An arginine near the amino terminus of the target stood among the acidic side chains of a 92-residue minibinder, its positive charge meeting their negative ones. The target was a bacterial glycosyl hydrolase family 2 sugar binding domain-containing protein. None of these binders was made or assayed, and all structures and effects on binding are computed predictions.

Target sequence: MKHHRIRLRGPWQCVIAPSDLAPITQTITVPCLIPEIEEGTSFRIARKLGRPSTLLAEEAVYLMITKPGYAFNIFWNQKEIGITKVDEDFEYPIKELLLERNLVEMEGCATQARAFLFEETFLEIRILPSSSLA

Starting binder: MEVEEIIKKLNEEDVKVELLSNGRVKIEEEYPGGRKNVLELPKDLFLKFRKEEGLSPEEIIMLSDQVKKGYPGELINDEELYEEFKKFLESQ

That arginine, Arg7, formed salt bridges with the binder's Glu13 and Glu58. The binder's second strand and the loop after it lay against the target's His4 and Ile125, its third helix reached from Ile6 to Glu100, and its last helix met Lys48 and Arg101. Each mutant was compared with the current lead, initially the starting binder.

S91T, in the binder's fourth helix, was predicted to be a wash. Like serine, threonine hydrogen-bonded to the target's Arg101 and, through its backbone, to Lys48. The binder's Gln66 gained a hydrogen bond to the backbone of target Glu100, but the added methyl group brought no evident benefit, and serine stayed.

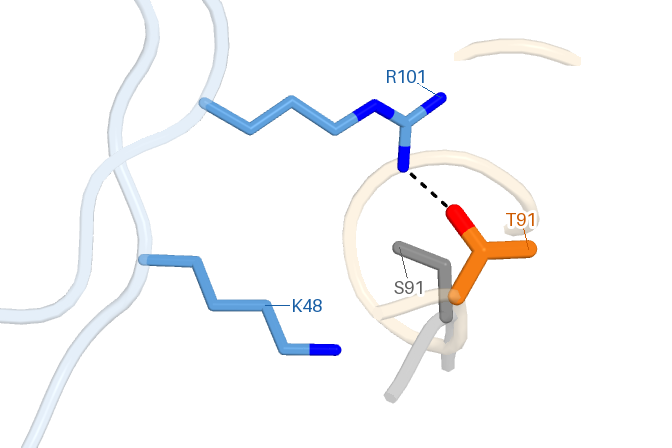
S91T beside the target's Lys48 and Arg101, with the old side chain in gray, the new one in orange and target residues in blue. Throughout, dashed lines are the polar contacts of just the one model drawn; only those that persist from model to model count as bonds in the text.

For the binder carrying G54D, a loop mutation, predicted association was strongly disfavored relative to the current lead. Gly54 had only grazed the target's Arg9, Gly10 and Thr29, and the mutant could not be placed reliably on the target. Glycine takes little room and permits unusual backbone angles, either of which may have mattered here. It was kept.

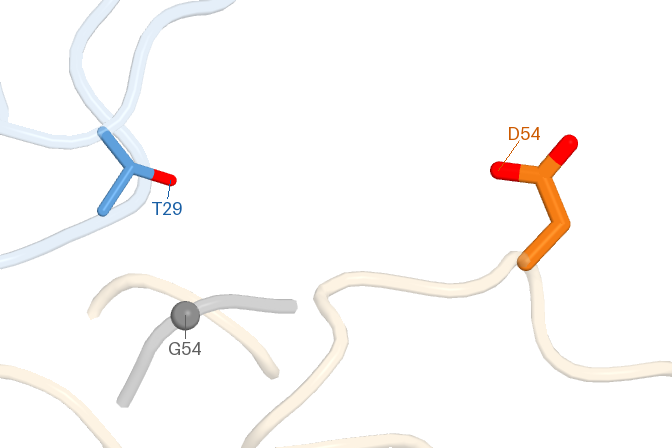
G54D near the target's Thr29, with the mutant laid onto the earlier pose.

Y31R, in the second strand, was predicted to make binding weaker and was set aside. Tyr31 had rested against the target's His4, Pro52, Ser53, Leu55, Glu59 and Ile125, and hydrogen-bonded to the Ser53 backbone. Arginine kept His4, Ile125 and that bond, and added a bond to the Thr54 backbone, but gave up the other packing. The binder's neighboring Pro32 and Gly33 also lost touch with target Glu59. A long, flexible cation may have suited this site less well than a ring.

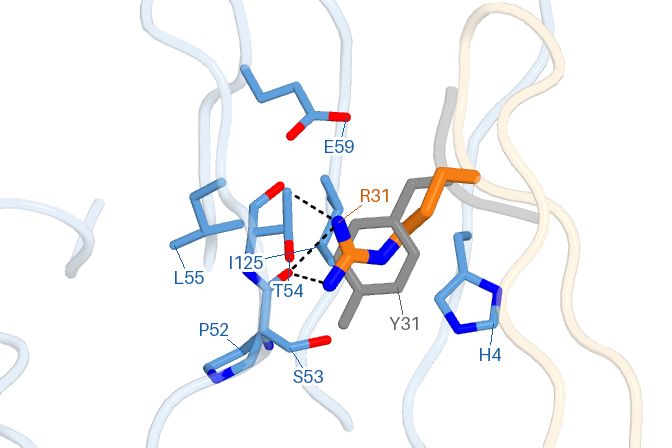
Y31R among the target's His4, Pro52, Ser53, Thr54, Leu55, Glu59 and Ile125.

E29R, in the same strand, came out as a large predicted impairment and was discarded. Glu29 had lain against the target's His4 and hydrogen-bonded to it, whereas the mutant had no dependable docked position. The reversal probably removed a useful hydrogen-bond acceptor while bringing positive charge to an already basic stretch of the target.

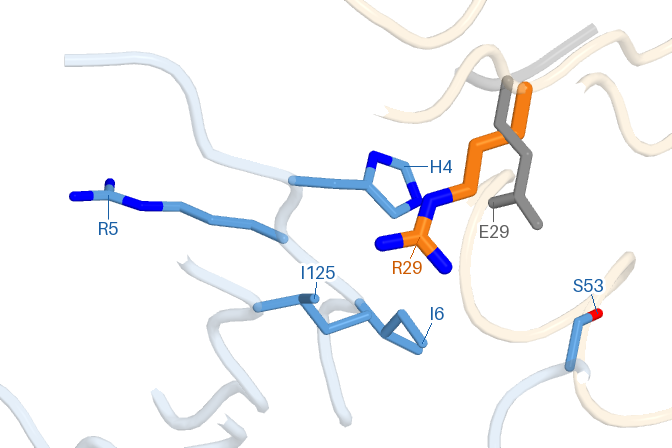
E29R laid onto the earlier pose, near the target's His4, Arg5 and Ile6.

With Y31H, predicted association was favored over the starting binder, and this mutant became the current lead. Of the tyrosine's contacts, histidine retained only the packing against the target's His4 and Ile125. Farther away, the binder's Tyr71 settled against target Glu100 and Arg101, and its Gln66 bonded to the Glu100 backbone, while its Phe85 and Phe88 lost contacts with target Pro11, Lys48 and Leu49. Since arginine had also shed packing at this position, that loss could not account for either result. The compact ring may instead have allowed the whole binder to sit better.

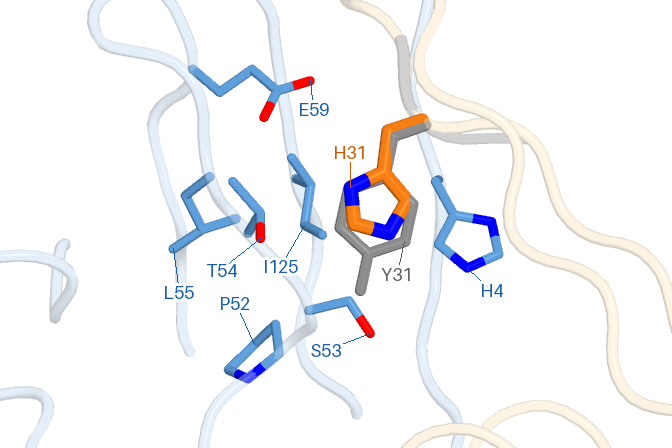
Y31H with the target's His4, Pro52, Ser53, Leu55 and Ile125.

E58L, in the third helix, was expected to make binding much weaker and was rejected. Leucine preserved the glutamate's packing against the target's Ile6 but could not form its salt bridge with Arg7. The bridge from the binder's Glu13 to that arginine vanished too. Pairing the charge of Arg7 appeared to matter more than offering Ile6 a hydrophobic neighbor.

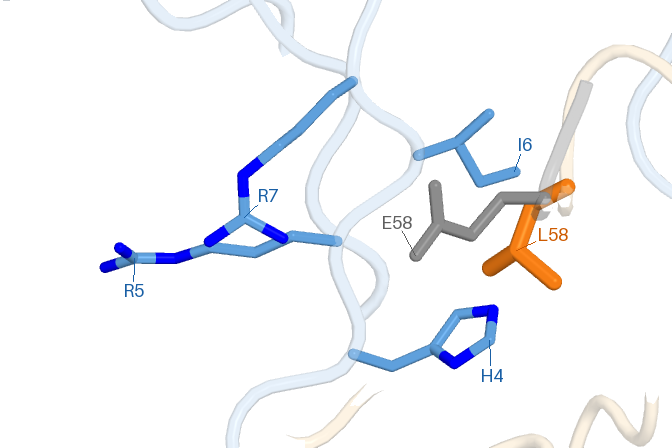
E58L facing the target's His4, Arg5, Ile6 and Arg7.

Y71F, in the loop after the third helix, was a large predicted setback and went no further. Tyr71 had packed against the target's Glu100 and Arg101, but phenylalanine made no lasting contact. The binder's Pro72, Glu74 and Leu75 also lost interactions with target Arg101 or Lys48, while its Phe88 returned to that patch. The hydroxyl group may have helped position the loop on this charged surface, although no hydrogen bond from it to the target was seen.

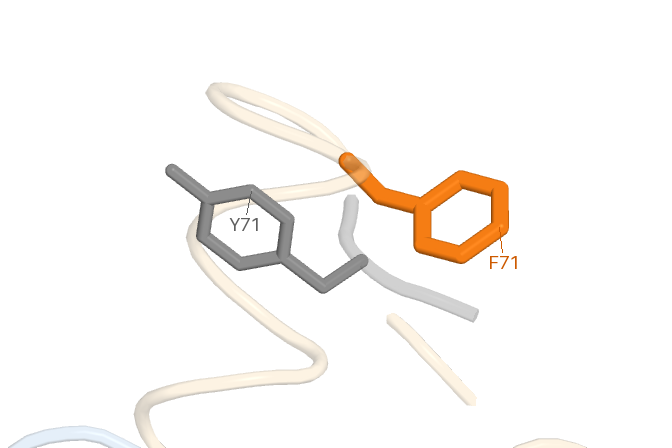
Y71F with the old binder laid onto the new pose, where no target residue is near enough to be drawn.

For the mutant carrying S56D, just before the third helix, modelled association fell far below that of the current lead. Ser56 had hydrogen-bonded to the backbone of the target's Arg7 and packed against Arg7 and Arg9. Aspartate gained a salt bridge with Arg9 but lost the backbone bond, and the binder's Glu59 lost its own bond to the Arg9 backbone. A new charge pair apparently could not replace these precisely oriented bonds, so serine remained.

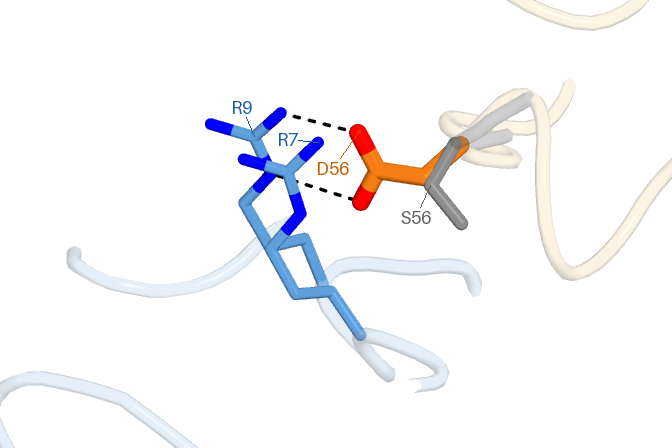
S56D beside the target's Arg7 and Arg9.

P32E, in the loop after the second strand, would on this prediction weaken binding greatly, and it was dropped. Pro32 had nestled against the target's Lys2, His3, Glu59, Ile125, Arg126 and Ile127. With glutamate, no trustworthy complex emerged. Proline probably both stiffened the loop and supplied a nonpolar face for the isoleucines, and a flexible acid would do neither.

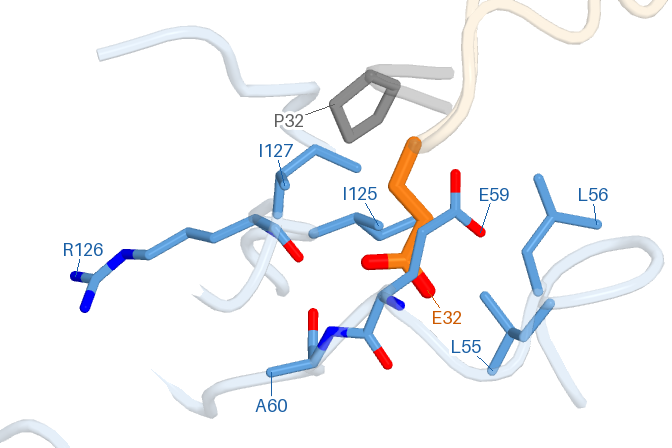
P32E laid onto the earlier pose, near the target's Glu59, Ile125, Arg126 and Ile127.

G54W registered as a severe predicted impairment and was not kept. Where glycine had only brushed the target's Arg9 and Gly10, tryptophan packed against Pro11 and made a backbone-to-backbone hydrogen bond with Gly10. The binder's Glu53 also gained a salt bridge with target Arg9. These added contacts did not explain the decline, but together with G54D the result suggested that the loop depended on glycine's small size or flexibility.

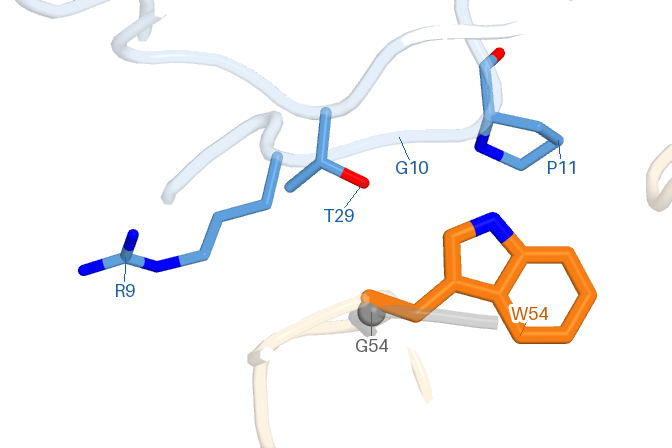
G54W beside the target's Arg9, Gly10, Pro11 and Thr29.

With E30R, in the second strand, predicted association was disfavored relative to the current lead, which stood. The glutamate had been only marginally in touch with the target's Lys2 and His4, and arginine was similarly remote from Met1, His3 and His4. The binder's Asp14 gained contacts with target Met1 and His4, while its Glu13 lost the bridge to Arg7. Positive charge may have been unwelcome near the target's basic amino terminus.

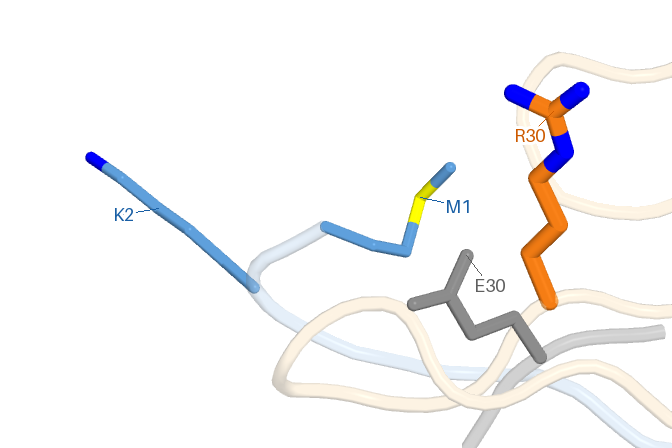
E30R near the target's Met1 and Lys2.

E13F, in an early loop, was predicted to make binding far weaker and was abandoned. Phenylalanine lay against the target's Arg7, replacing the glutamate's salt bridge with simple packing. The binder's His31 also left target His4, and its Tyr71 left Glu100 and Arg101. Aromatic rings can stack well on arginine, but the bulky replacement seemed to disturb the fit across the interface.

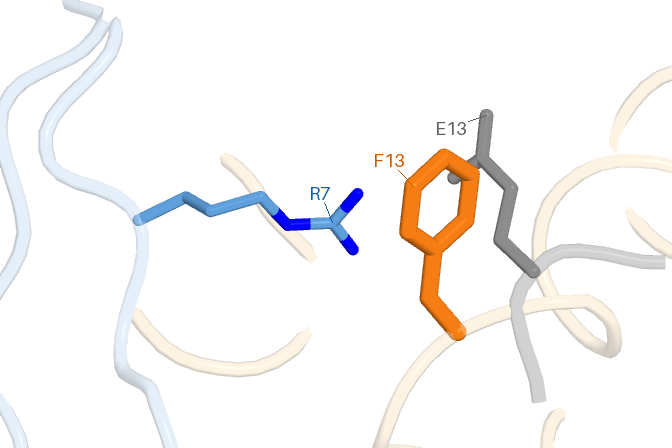
E13F beside the target's Arg7.

G33R, next to the binder's Pro32, was a predicted impairment and was passed over. The backbone of Gly33 had hydrogen-bonded to the target's Glu59. Arginine packed against Ile127 instead, forming no salt bridge with that glutamate, and the binder's His31 and Pro32 lost contact with target Ile125 and Glu59, respectively. This turn, too, may have been best served by glycine.

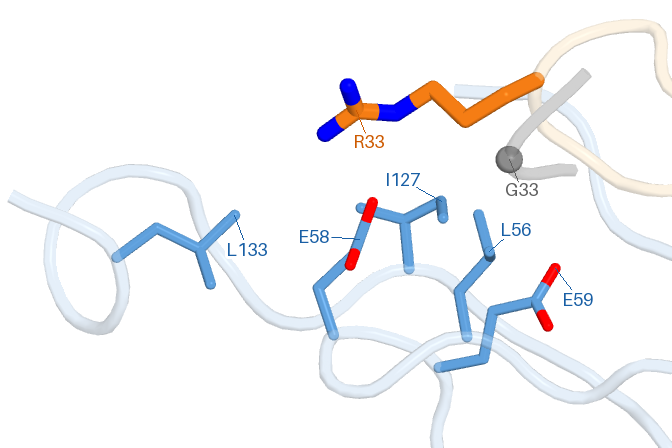
G33R near the target's Leu56, Glu58, Glu59 and Ile127.

For the binder carrying E29L, computed association was heavily disfavored, and the current lead was unchanged. Leucine still packed against the target's His4 but could not hydrogen-bond to it as glutamate had. The binder's His31 slipped from target Ile125, and its Pro32 from Lys2 and His3. Leucine and arginine both lack a side-chain acceptor, which pointed to the bond with His4 as the valuable feature.

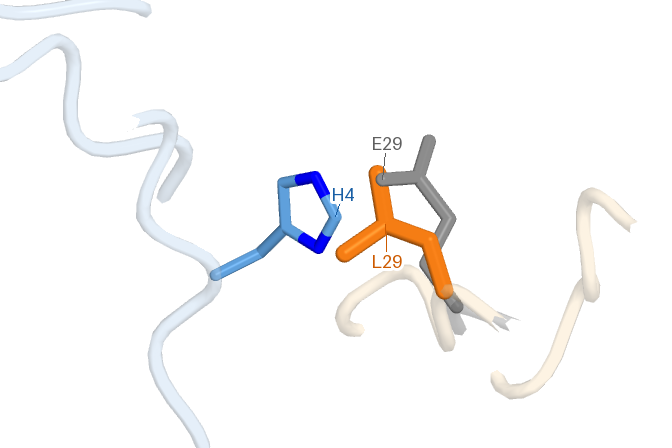
E29L against the target's His4.

K69A, in the third helix, was expected to make binding weaker, so lysine was retained. Lys69 had formed a salt bridge with the target's Glu100, and alanine, short and uncharged, made no steady contact. No other contacts changed, making the missing bridge the likely cause.

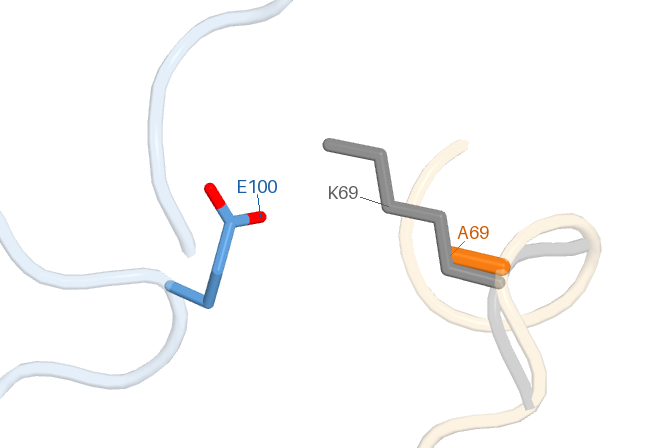
K69A opposite the target's Glu100.

E53H, in the second helix, amounted to a large predicted loss and was turned down. Both side chains only skimmed the target's Gly10 and Pro11, with histidine also approaching Thr29. Farther off, the binder's Gln66 lost its contacts with target Gly50 and Glu100, and its Tyr71 lost Glu100. The local contacts offered little explanation, though removing an acid near a basic surface may have contributed.

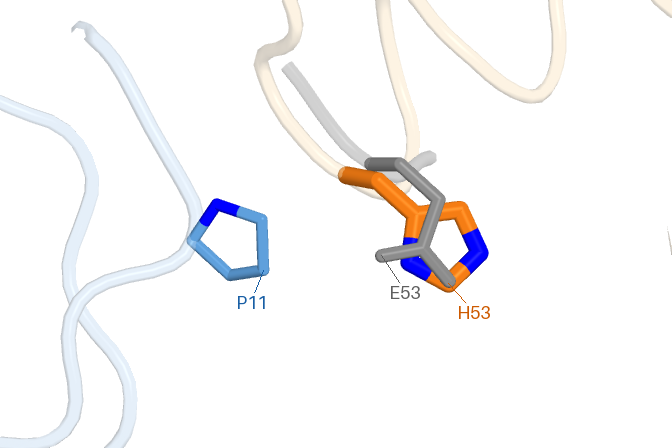
E53H near the target's Pro11.

With E30Y, predicted association was favored over the current lead, and this mutant took its place, carrying His31 along. Like the glutamate before it, tyrosine stayed at the fringe, just reaching the target's Met1, His3 and His4. The binder's Glu13 and Asp14 now packed against target Met1 and its Glu12 against Arg7, while the bridge from Glu13 to Arg7 was lost. E30R had produced similar shifts with the opposite outcome, so contacts alone did not explain the gain. Tyrosine may have supported the strand without adding positive charge.

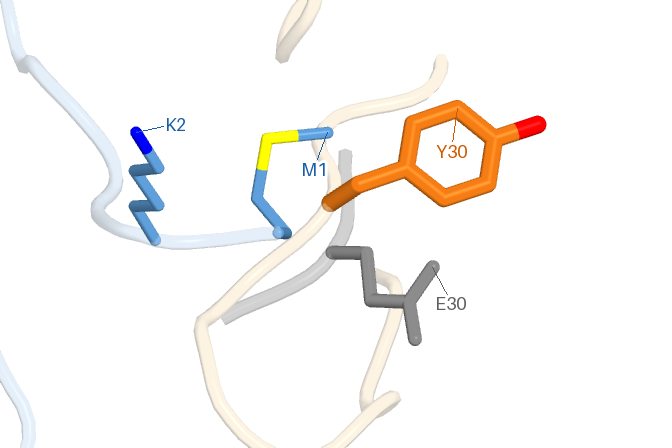
E30Y near the target's Met1 and Lys2.

E74D, in the loop after the third helix, was predicted to leave binding essentially no different and was not adopted. The shorter aspartate lost the glutamate's packing against the target's Lys48 but kept the salt bridges with Lys48 and Arg101. Small rearrangements of nearby binder residues around Arg101 followed. The charge seemed to matter more than the length of the side chain.

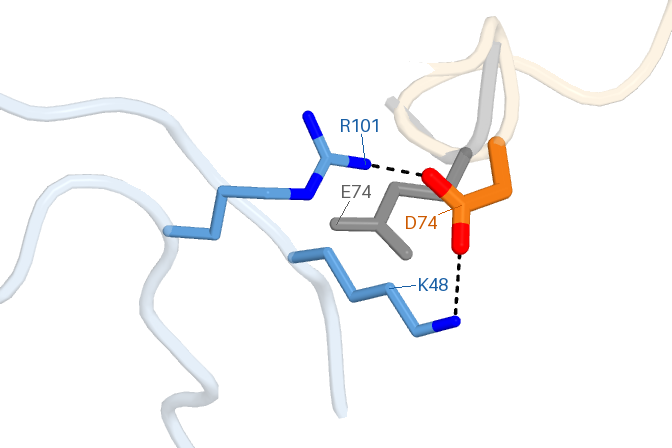
E74D with the target's Lys48 and Arg101.

The best design overall thus carried Y31H and E30Y. Its predicted binding was far better than that of the starting binder, and its interface was modelled with confidence.

Final binder: MEVEEIIKKLNEEDVKVELLSNGRVKIEEYHPGGRKNVLELPKDLFLKFRKEEGLSPEEIIMLSDQVKKGYPGELINDEELYEEFKKFLESQ

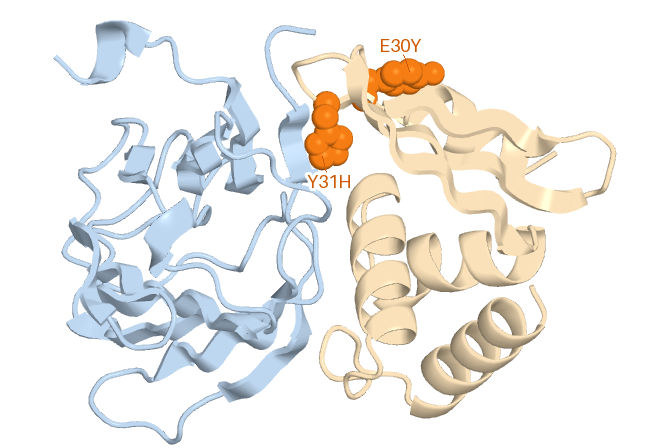
The final complex, with the target in pale blue, the binder in pale orange and the side chains that differ from the start as orange spheres.

The predictions favored a binder that met the target's basic residues with well-placed acids. Target Arg7 paired with the binder's Glu58 and, in the final complex, Asp14, while a small hydroxyl side chain at binder position 56 bonded to its backbone. Target His4 was best served by the acceptor on Glu29 and the compact ring of His31, with Pro32 covering the target's Ile125 and Ile127. At the other end, the binder's Lys69 paired with target Glu100, its Tyr71 lay against Glu100 and Arg101, and either acid at position 74 suited Lys48 and Arg101. The binder's Glu59 and Met62 also contacted the middle of the site, but were never varied.

At the binder's margins, the predictions preferred tyrosine at position 30, glutamate at 13 and 53, and glycine at 33 and 54. They disfavored arginine at positions 29 to 31, hydrophobic replacements for the acids at 13, 29 and 58, and removal of the Tyr71 hydroxyl. They also argued against giving up a backbone hydrogen bond for a new salt bridge or extra packing, since on this target added contacts often came with weaker predicted binding.